The target was the mRNA interferase toxin of a type II toxin-antitoxin system, a RelE/StbE family protein from a Gammaproteobacteria bacterium.

Target sequence: MLMSSMIVSNDECYGTYHREAKRKGPRKPPRQISSDEKYEENLENHNYSNDIVDEIKKITQLFIERKDTVLRSNHNAHELDGPLIGFSSLHLYPSEYGDRDIVILYKIHRDDHVVLHKIGSHEYVYGKSKRK

Starting binder, a 94-residue minibinder: SRRERLRLLYPRADNGPIVYAIPLNSPDAPPYRIDVPAGEFVLAVKAIDPADPDDVIVVARRPDGTTVYRRARYDAAARRYEVVAEAPDEAALR

Predicted structure:
């Protein structure tokens, strides 16, 4: 029986993209990662150094490969509550001083697709938080 | 706004030099391929005219730490954007 998909008309690009691994490893397929316009604006405007850009690339790969334990343990990835309920955040670095205070705000849809919403300092991402 | 109808789709974990732009105003369209020079990272993709996702500026970070702006046009036969110009700033390309 052929597998049927509601998005068959889009499969040529996604199909080629997703078929790079002939036998996917176990379990679930790699996630898709897309960016919100604000995230792209943040990347362009912050003008991050190359080592920070390299860390951003590593984070993106961790999402794609479903390394969620690494994201939680090494980057404090967690779901948010209060005004940002429904979003999650992570930290690129354990330090929150100076140019190492970098947080990514994101949302995972149906465990398969990550949308990156914002990247910046704690103050930028959370706002002038009141600690609610 | 129509300029907000493109989003980057980052490649699979194999770290290939390819990213995609998703033309969100055309829900049946497949993602548009952007080929990226080795070592570069795409920061943004912007339509020059919001109504025309086929003519874009791609913003990328080079390994030497500089940012480069590339004007690209989508070639439907090749199913990818083809770079037609590049500059150190966006204004030179508009």
């Amino acid at each position: 029986m052929l597998m049927s998909s509601m998005i068959v008309s889009n499969d040529e690009c996604y199909g080629t993209y997703h078929r790079e691994a002939k036998r996917k490893g176990p379990r679930k397929p790699p996630r898709q990662i897309s960016s919100d316009e604000k995230y792209e604006e943040n990347l362009e405007n912050h003008n991050y150094s190359n080592d920070i850009v390299d860390e951003i690339k590593k984070i993106t790969q961790l999402f794609i490969e479903r390394k969620d334990t690494v994201l939680r343990s090494n980057h404090n990835a967690h779901e948010l509550d209060g005004p940002l309920i429904g979003f999650s955040s992570l930290h690129l670095y354990p330090s929150e001083y100076g140019d190492r205070d970098i947080v990514i705000l994101y949302k995972i849809h149906r465990d398969d697709h990550v949308v990156l919403h914002k990247i910046g300092s704690h103050e930028y991402v959370y706002g002038k938080s009141k600690r609610k | 706004s129509r300029r907000e109808r493109l989003r980057l789709l980052y490649p699979r974990a194999d770290n290939g030099p390819i990213v995609y732009a998703i033309p969100l105003n055309s829900p049946d369209a497949p993602p548009y391929r952007i080929d990226v020079p080795a070592g570069e990272f795409v920061l943004a993709v912007k339509a020059i005219d919001p109504a025309d996702p086929d003519d874009v500026i791609v913003v990328a970070r080079r390994p030497d730490g500089t940012t480069v702006y590339r004007r690209a046009r989508y070639d439907a036969a090749a199913r990818r954007y083809e770079v037609v110009a590049e500059a150190p700033d966006e204004a030179a390309l508009r």

The site comprised the target's strand from Q32 to S35, a helical stretch from E37 to E44, a loop from N47 to S49, and a helical face bearing V53, I56, K57 and T60. All structures and binding effects described here were computed predictions, not measurements. Each variant was built on the current lead, initially the starting binder, and compared with it. Substitutions always refer to the binder.

## Variant 1

R7→F + P27→H + D64→E gave much lower predicted affinity. R7, in the binder's first strand, had hydrogen-bonded to the backbone of target S35, which a phenylalanine side chain cannot do. The two loop positions had made little or no contact. The complex could not be modelled reliably, so blaming R7→F remained an inference.

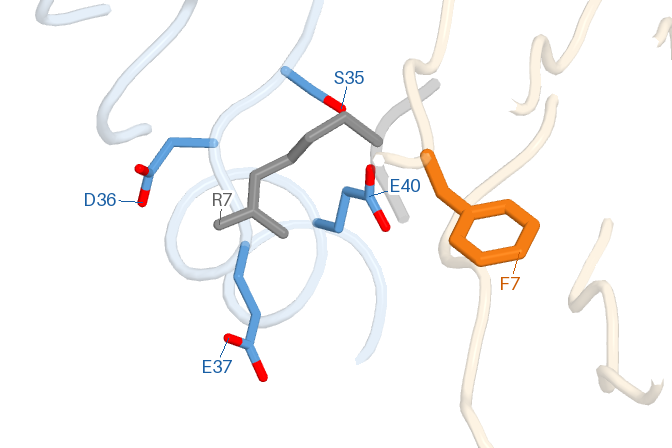
R7→F overlaid on the earlier pose near target S35, D36, E37 and E40, with the old side chain gray, the new one orange and target residues blue. Dashes in these pictures mark polar contacts in a single prediction; some don't hold up in repeat predictions, and the text doesn't count them.

## Variant 2

E4→D + L8→A + R61→Y ranked far lower, with no dependable binding mode. From the fourth strand, binder R61 had hydrogen-bonded to target N47 and the Y48 backbone, a reach that rigid tyrosine might not reproduce. Alanine also shortened the side chain resting against target E40, while aspartate kept a negative charge in the loop facing E37.

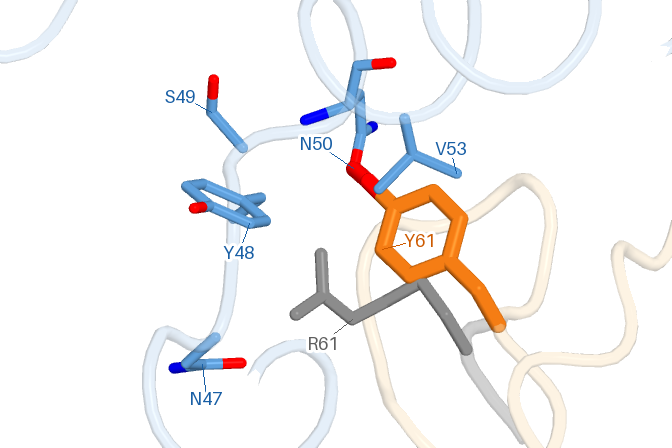
R61→Y beside target N47, Y48, N50 and V53.

## Variant 3

With D28→N + L43→A, predicted affinity fell sharply. Binder L43, in the third strand, had nestled against the target's own L43, whereas loop residue D28 had no lasting contact. The new placement was uncertain, but trimming leucine to a methyl group plausibly left a hydrophobic gap.

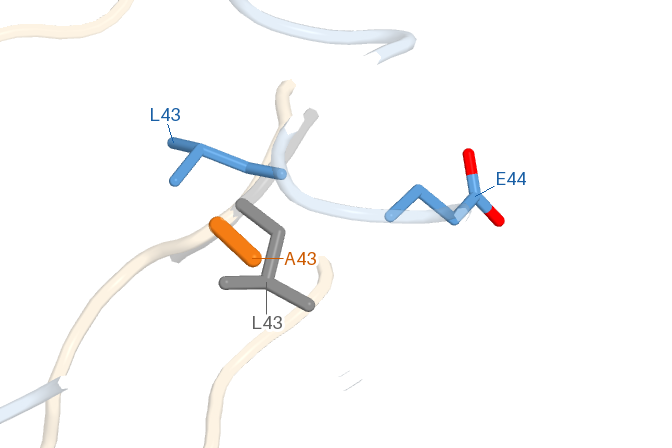
L43→A with target L43 and E44.

## Variant 4

R7→Y + L9→I also ranked much lower, and no trustworthy complex emerged. Both substitutions lay in the strand that paired with the target. Tyrosine may have failed to replace arginine's bond to the target S35 backbone, or isoleucine's branching may have fitted poorly where leucine had met target Y14 and Q32.

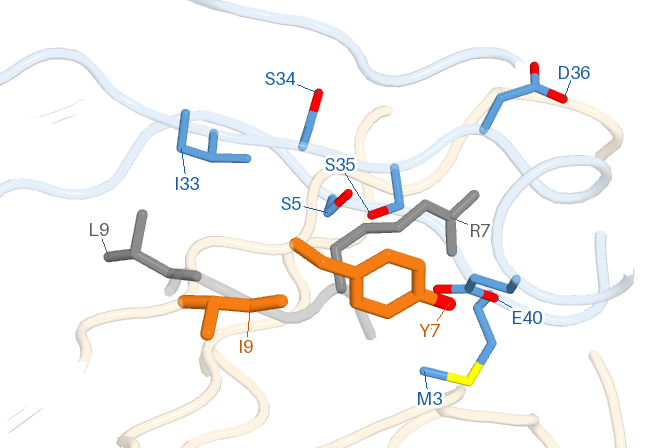
R7→Y + L9→I along target I33, S34, S35 and D36.

## Variant 5

Predicted affinity was far lower for L9→H + Y10→Q + N15→D. Binder Y10 had paired its backbone with target I33 and laid its ring against I33 and T60. Glutamine offered less nonpolar surface, and histidine put a polar ring beside target Q32. Position 15 had been out of contact. Without a credible model, their effects could not be separated.

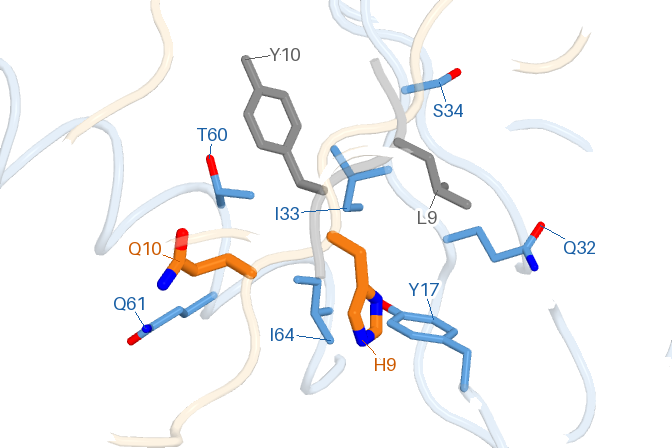
L9→H + Y10→Q superimposed on the earlier pose, near target Q32, I33, S34 and T60.

## Variant 6

F41→D + K46→H dropped far down the ranking and could not be placed with confidence. In the third strand, binder F41 had covered target V53, I56 and K57, and K46 had formed a salt bridge with target E44. A carboxylate is costly to bury against nonpolar groups, and mostly neutral histidine replaces lysine poorly, so either could have contributed.

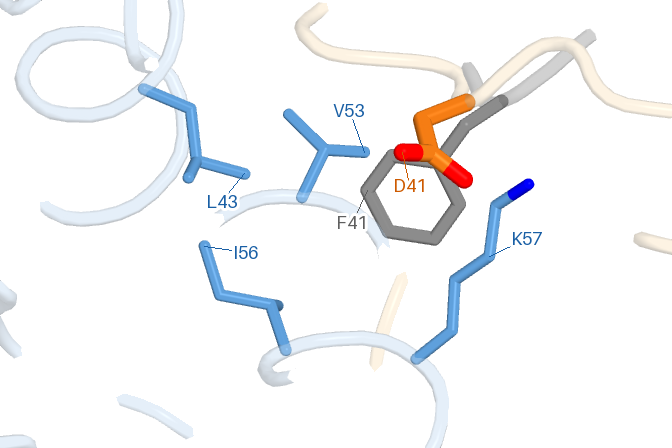
F41→D set onto the earlier pose, facing target L43, V53, I56 and K57.

## Variant 7

E4→F + D28→N left predicted affinity about unchanged and was not kept. The binder moved, and neither new residue held a contact. Removing the repulsion between binder E4 and target E37 thus brought no evident benefit here. Tolerance of D28→N pointed toward L43→A as the likelier problem in variant 3.

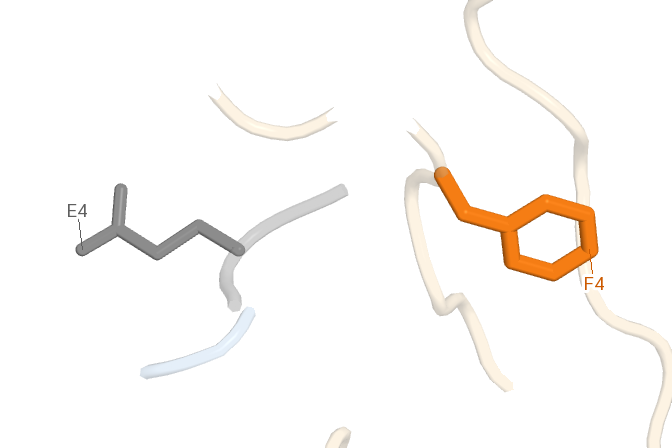
E4→F with the old binder laid onto the new pose and no target residue near enough to draw.

## Variant 8

K46→P + R61→N + E90→Q ranked far below the current lead, its binding mode unresolved. Glutamine removed a negative charge near target E44, but proline removed the salt bridge to that residue and probably strained the strand. Asparagine was likely too short to reach the target's N47–Y48 loop.

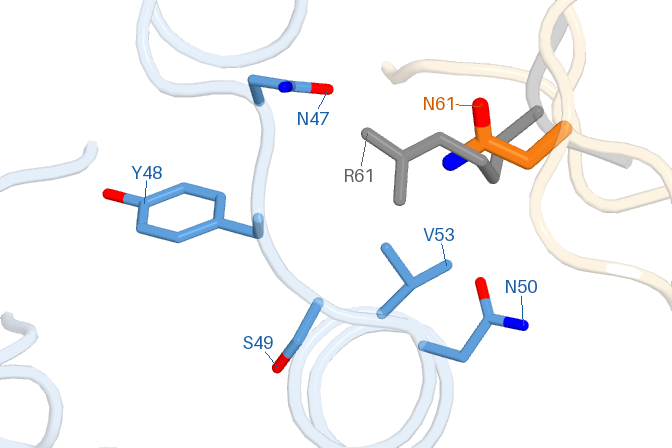
R61→N overlaid on the earlier pose beside target N47, Y48 and V53.

## Variant 9

For D14→Y + K46→Y, predicted affinity was much lower. Binder D14 had occupied a loop with no persistent target contact, so the lost charge pairing between binder K46 and target E44 was the simpler explanation. The model was too uncertain to rule out interference from the bulky ring at 14.

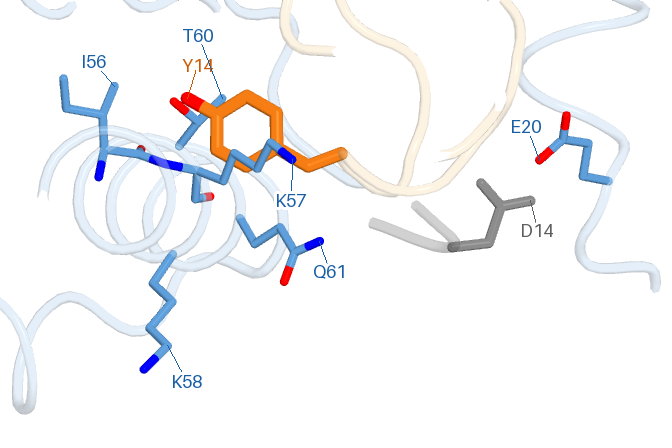
D14→Y superimposed on the earlier pose near target K57, T60 and Q61.

## Variant 10

N15→D + Y32→R ranked higher and became the current lead. Neither loop position engaged the target before or after, so direct contacts did not explain the gain. The binder did settle differently: its R5 formed a salt bridge with target E37, and its E4 no longer sat near that like charge. This better electrostatic match may have helped.

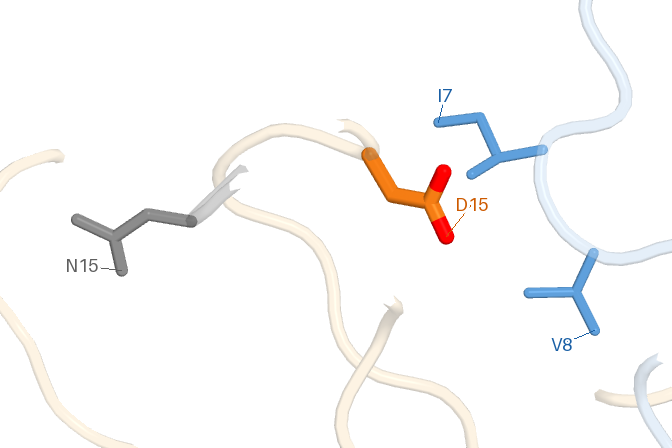
N15→D near target I7 and V8, with the old binder laid onto the new pose.

## Variant 11

L9→E + K46→I lowered predicted affinity steeply. Binder E9 hydrogen-bonded to target Q32 and leaned on S34, but I46 only grazed target E44. As the binder moved, its R3 paired with E44, while its R5 and R7 lost salt bridges to target E37 and D36. The new contacts apparently could not offset these losses.

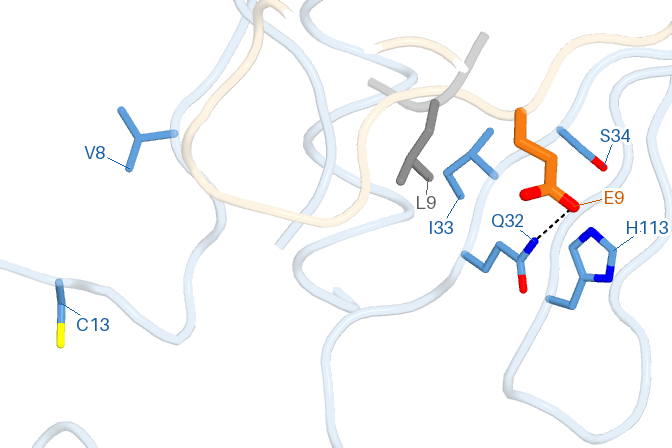
L9→E among target Q32, I33, S34 and H113.

## Variant 12

Predicted affinity rose with L9→S + R12→V + L43→F, and all three were carried forward. Binder S9 replaced nonpolar contact with target Q32 by a hydrogen bond, while V12 kept the contact with target P30. The larger binder F43 reached target V53 as well as L43. A compact hydroxyl and fuller hydrophobic coverage could both have helped, although binder R61 lost its bond to target N47.

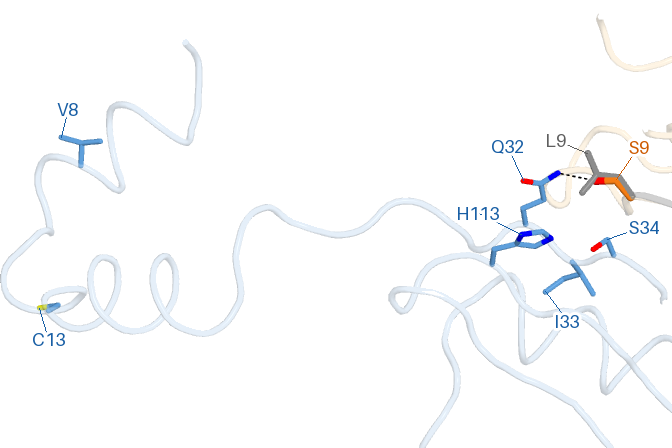
L9→S beside target Q32, I33, S34 and H113.

## Variant 13

S9→F + K46→Y ranked much lower and yielded no reliable complex. Phenylalanine could not keep serine's hydrogen bond to target Q32 and may have crowded the strand pairing. Tyrosine again removed the positive charge facing target E44, as in variant 9.

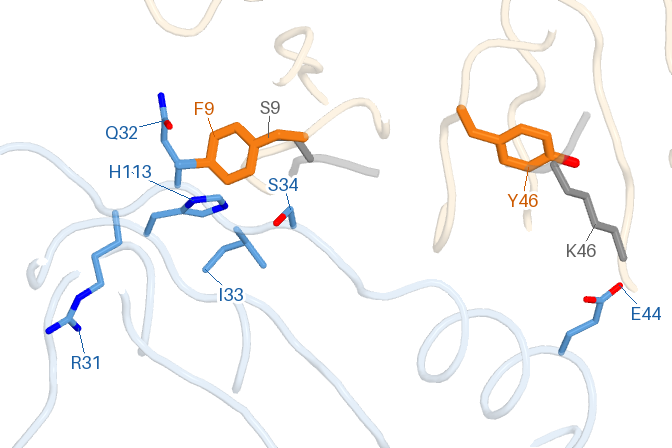
S9→F + K46→Y with target Q32, S34 and E44.

## Variant 14

Y10→R + F41→E brought a large fall in predicted affinity. Charged side chains replaced the rings that had covered target I33 and T60, and V53, I56 and K57. No convincing arrangement was found, consistent with these surfaces preferring nonpolar partners even with a lysine present.

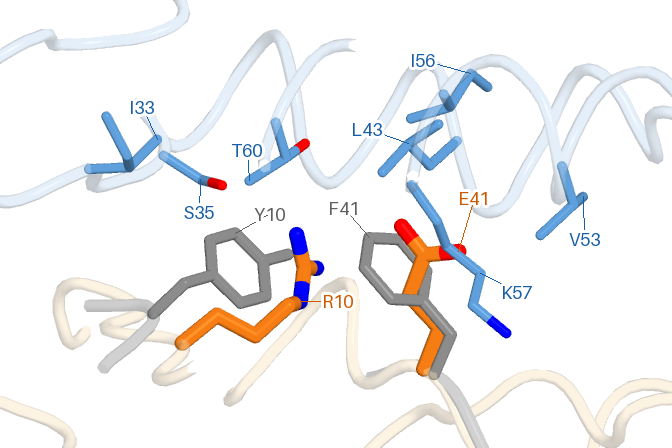
Y10→R + F41→E set onto the earlier pose, near target I33, V53, I56 and T60.

## Variant 15

The ranking was far lower for F43→I + A44→G + P63→L, whose placement was uncertain. Isoleucine offered less reach across target L43 and V53, and glycine removed the methyl group against target E40. Replacing proline may also have loosened the loop whose backbone had bonded to target N50.

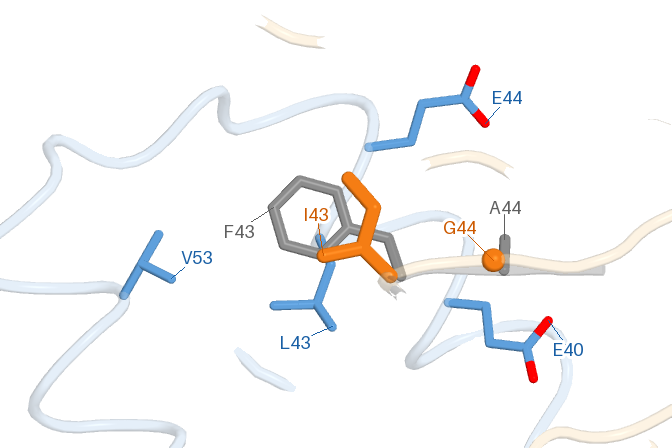
F43→I + A44→G opposite target E40, L43, E44 and V53.

## Variant 16

Y10→W + P11→G had higher predicted affinity and became the current lead. Binder W10 retained tyrosine's contacts with target I33 and T60 and extended to S34, S35 and Y39. Position 11 still only brushed target I64. The binder readjusted: its L8 gained a backbone hydrogen bond to target S35, F41 reached target L43, and F43 traded target V53 for E44. The broader ring was a plausible cause, though glycine's flexibility may have helped it fit.

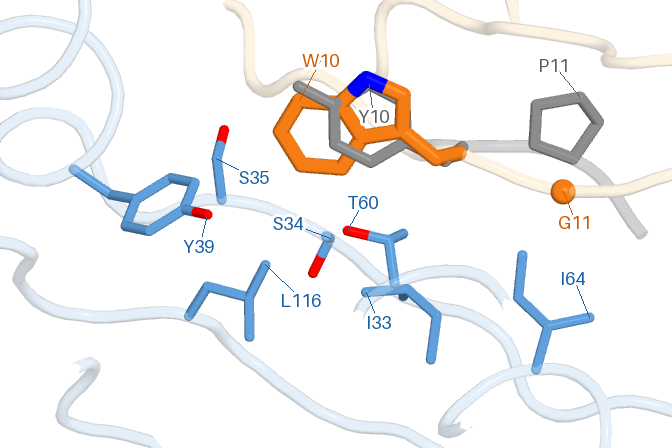
Y10→W + P11→G with target I33, S35, Y39, T60 and I64.

## Variant 17

E4→D + P17→L ranked lower and was set aside. Position 4 stayed out of contact, while leucine in the binder's second strand newly touched target K57, T60 and Q61. However, binder F41 lost target I56, and binder R7 exchanged target S34 for E37. The added contact may have come at the expense of the existing fit.

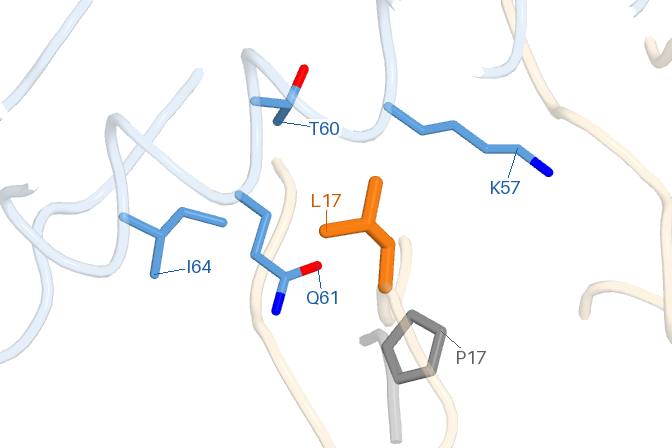
P17→L against target K57, T60, Q61 and I64.

## What the target wanted

The best design was variant 16, carrying L9→S + Y10→W + P11→G + R12→V + N15→D + Y32→R + L43→F. It ranked far higher than the starting binder, with a confidently modelled interface.

Final sequence: SRRERLRLSWGVADDGPIVYAIPLNSPDAPPRRIDVPAGEFVFAVKAIDPADPDDVIVVARRPDGTTVYRRARYDAAARRYEVVAEAPDEAALR

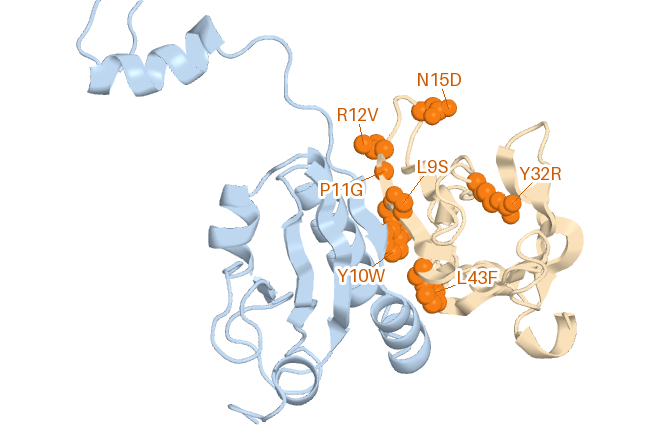
The final complex, with the target pale blue, the binder pale orange and side chains differing from the start as orange spheres.

The predictions favored a binder strand paired with target I33 and S35 through positions 10 and 8, with a small hydrogen-bonding residue at 9 facing target Q32 and a large aromatic at 10. They also favored aromatic rings at binder 41 and 43, together covering target L43, V53 and I56. Around these, binder R5 and K46 complemented target E37 and E44, while binder R7 and R61 bonded to the backbone at target S35 and Y48.

Lower rankings accompanied charged residues at binder 10 or 41, smaller side chains at 43, rings at 7 or 9, and every replacement of K46 or R61. Because substitutions always came in combination, these preferences remained inferences, but they argued for preserving the aromatic core and the positive charges facing the target's glutamates.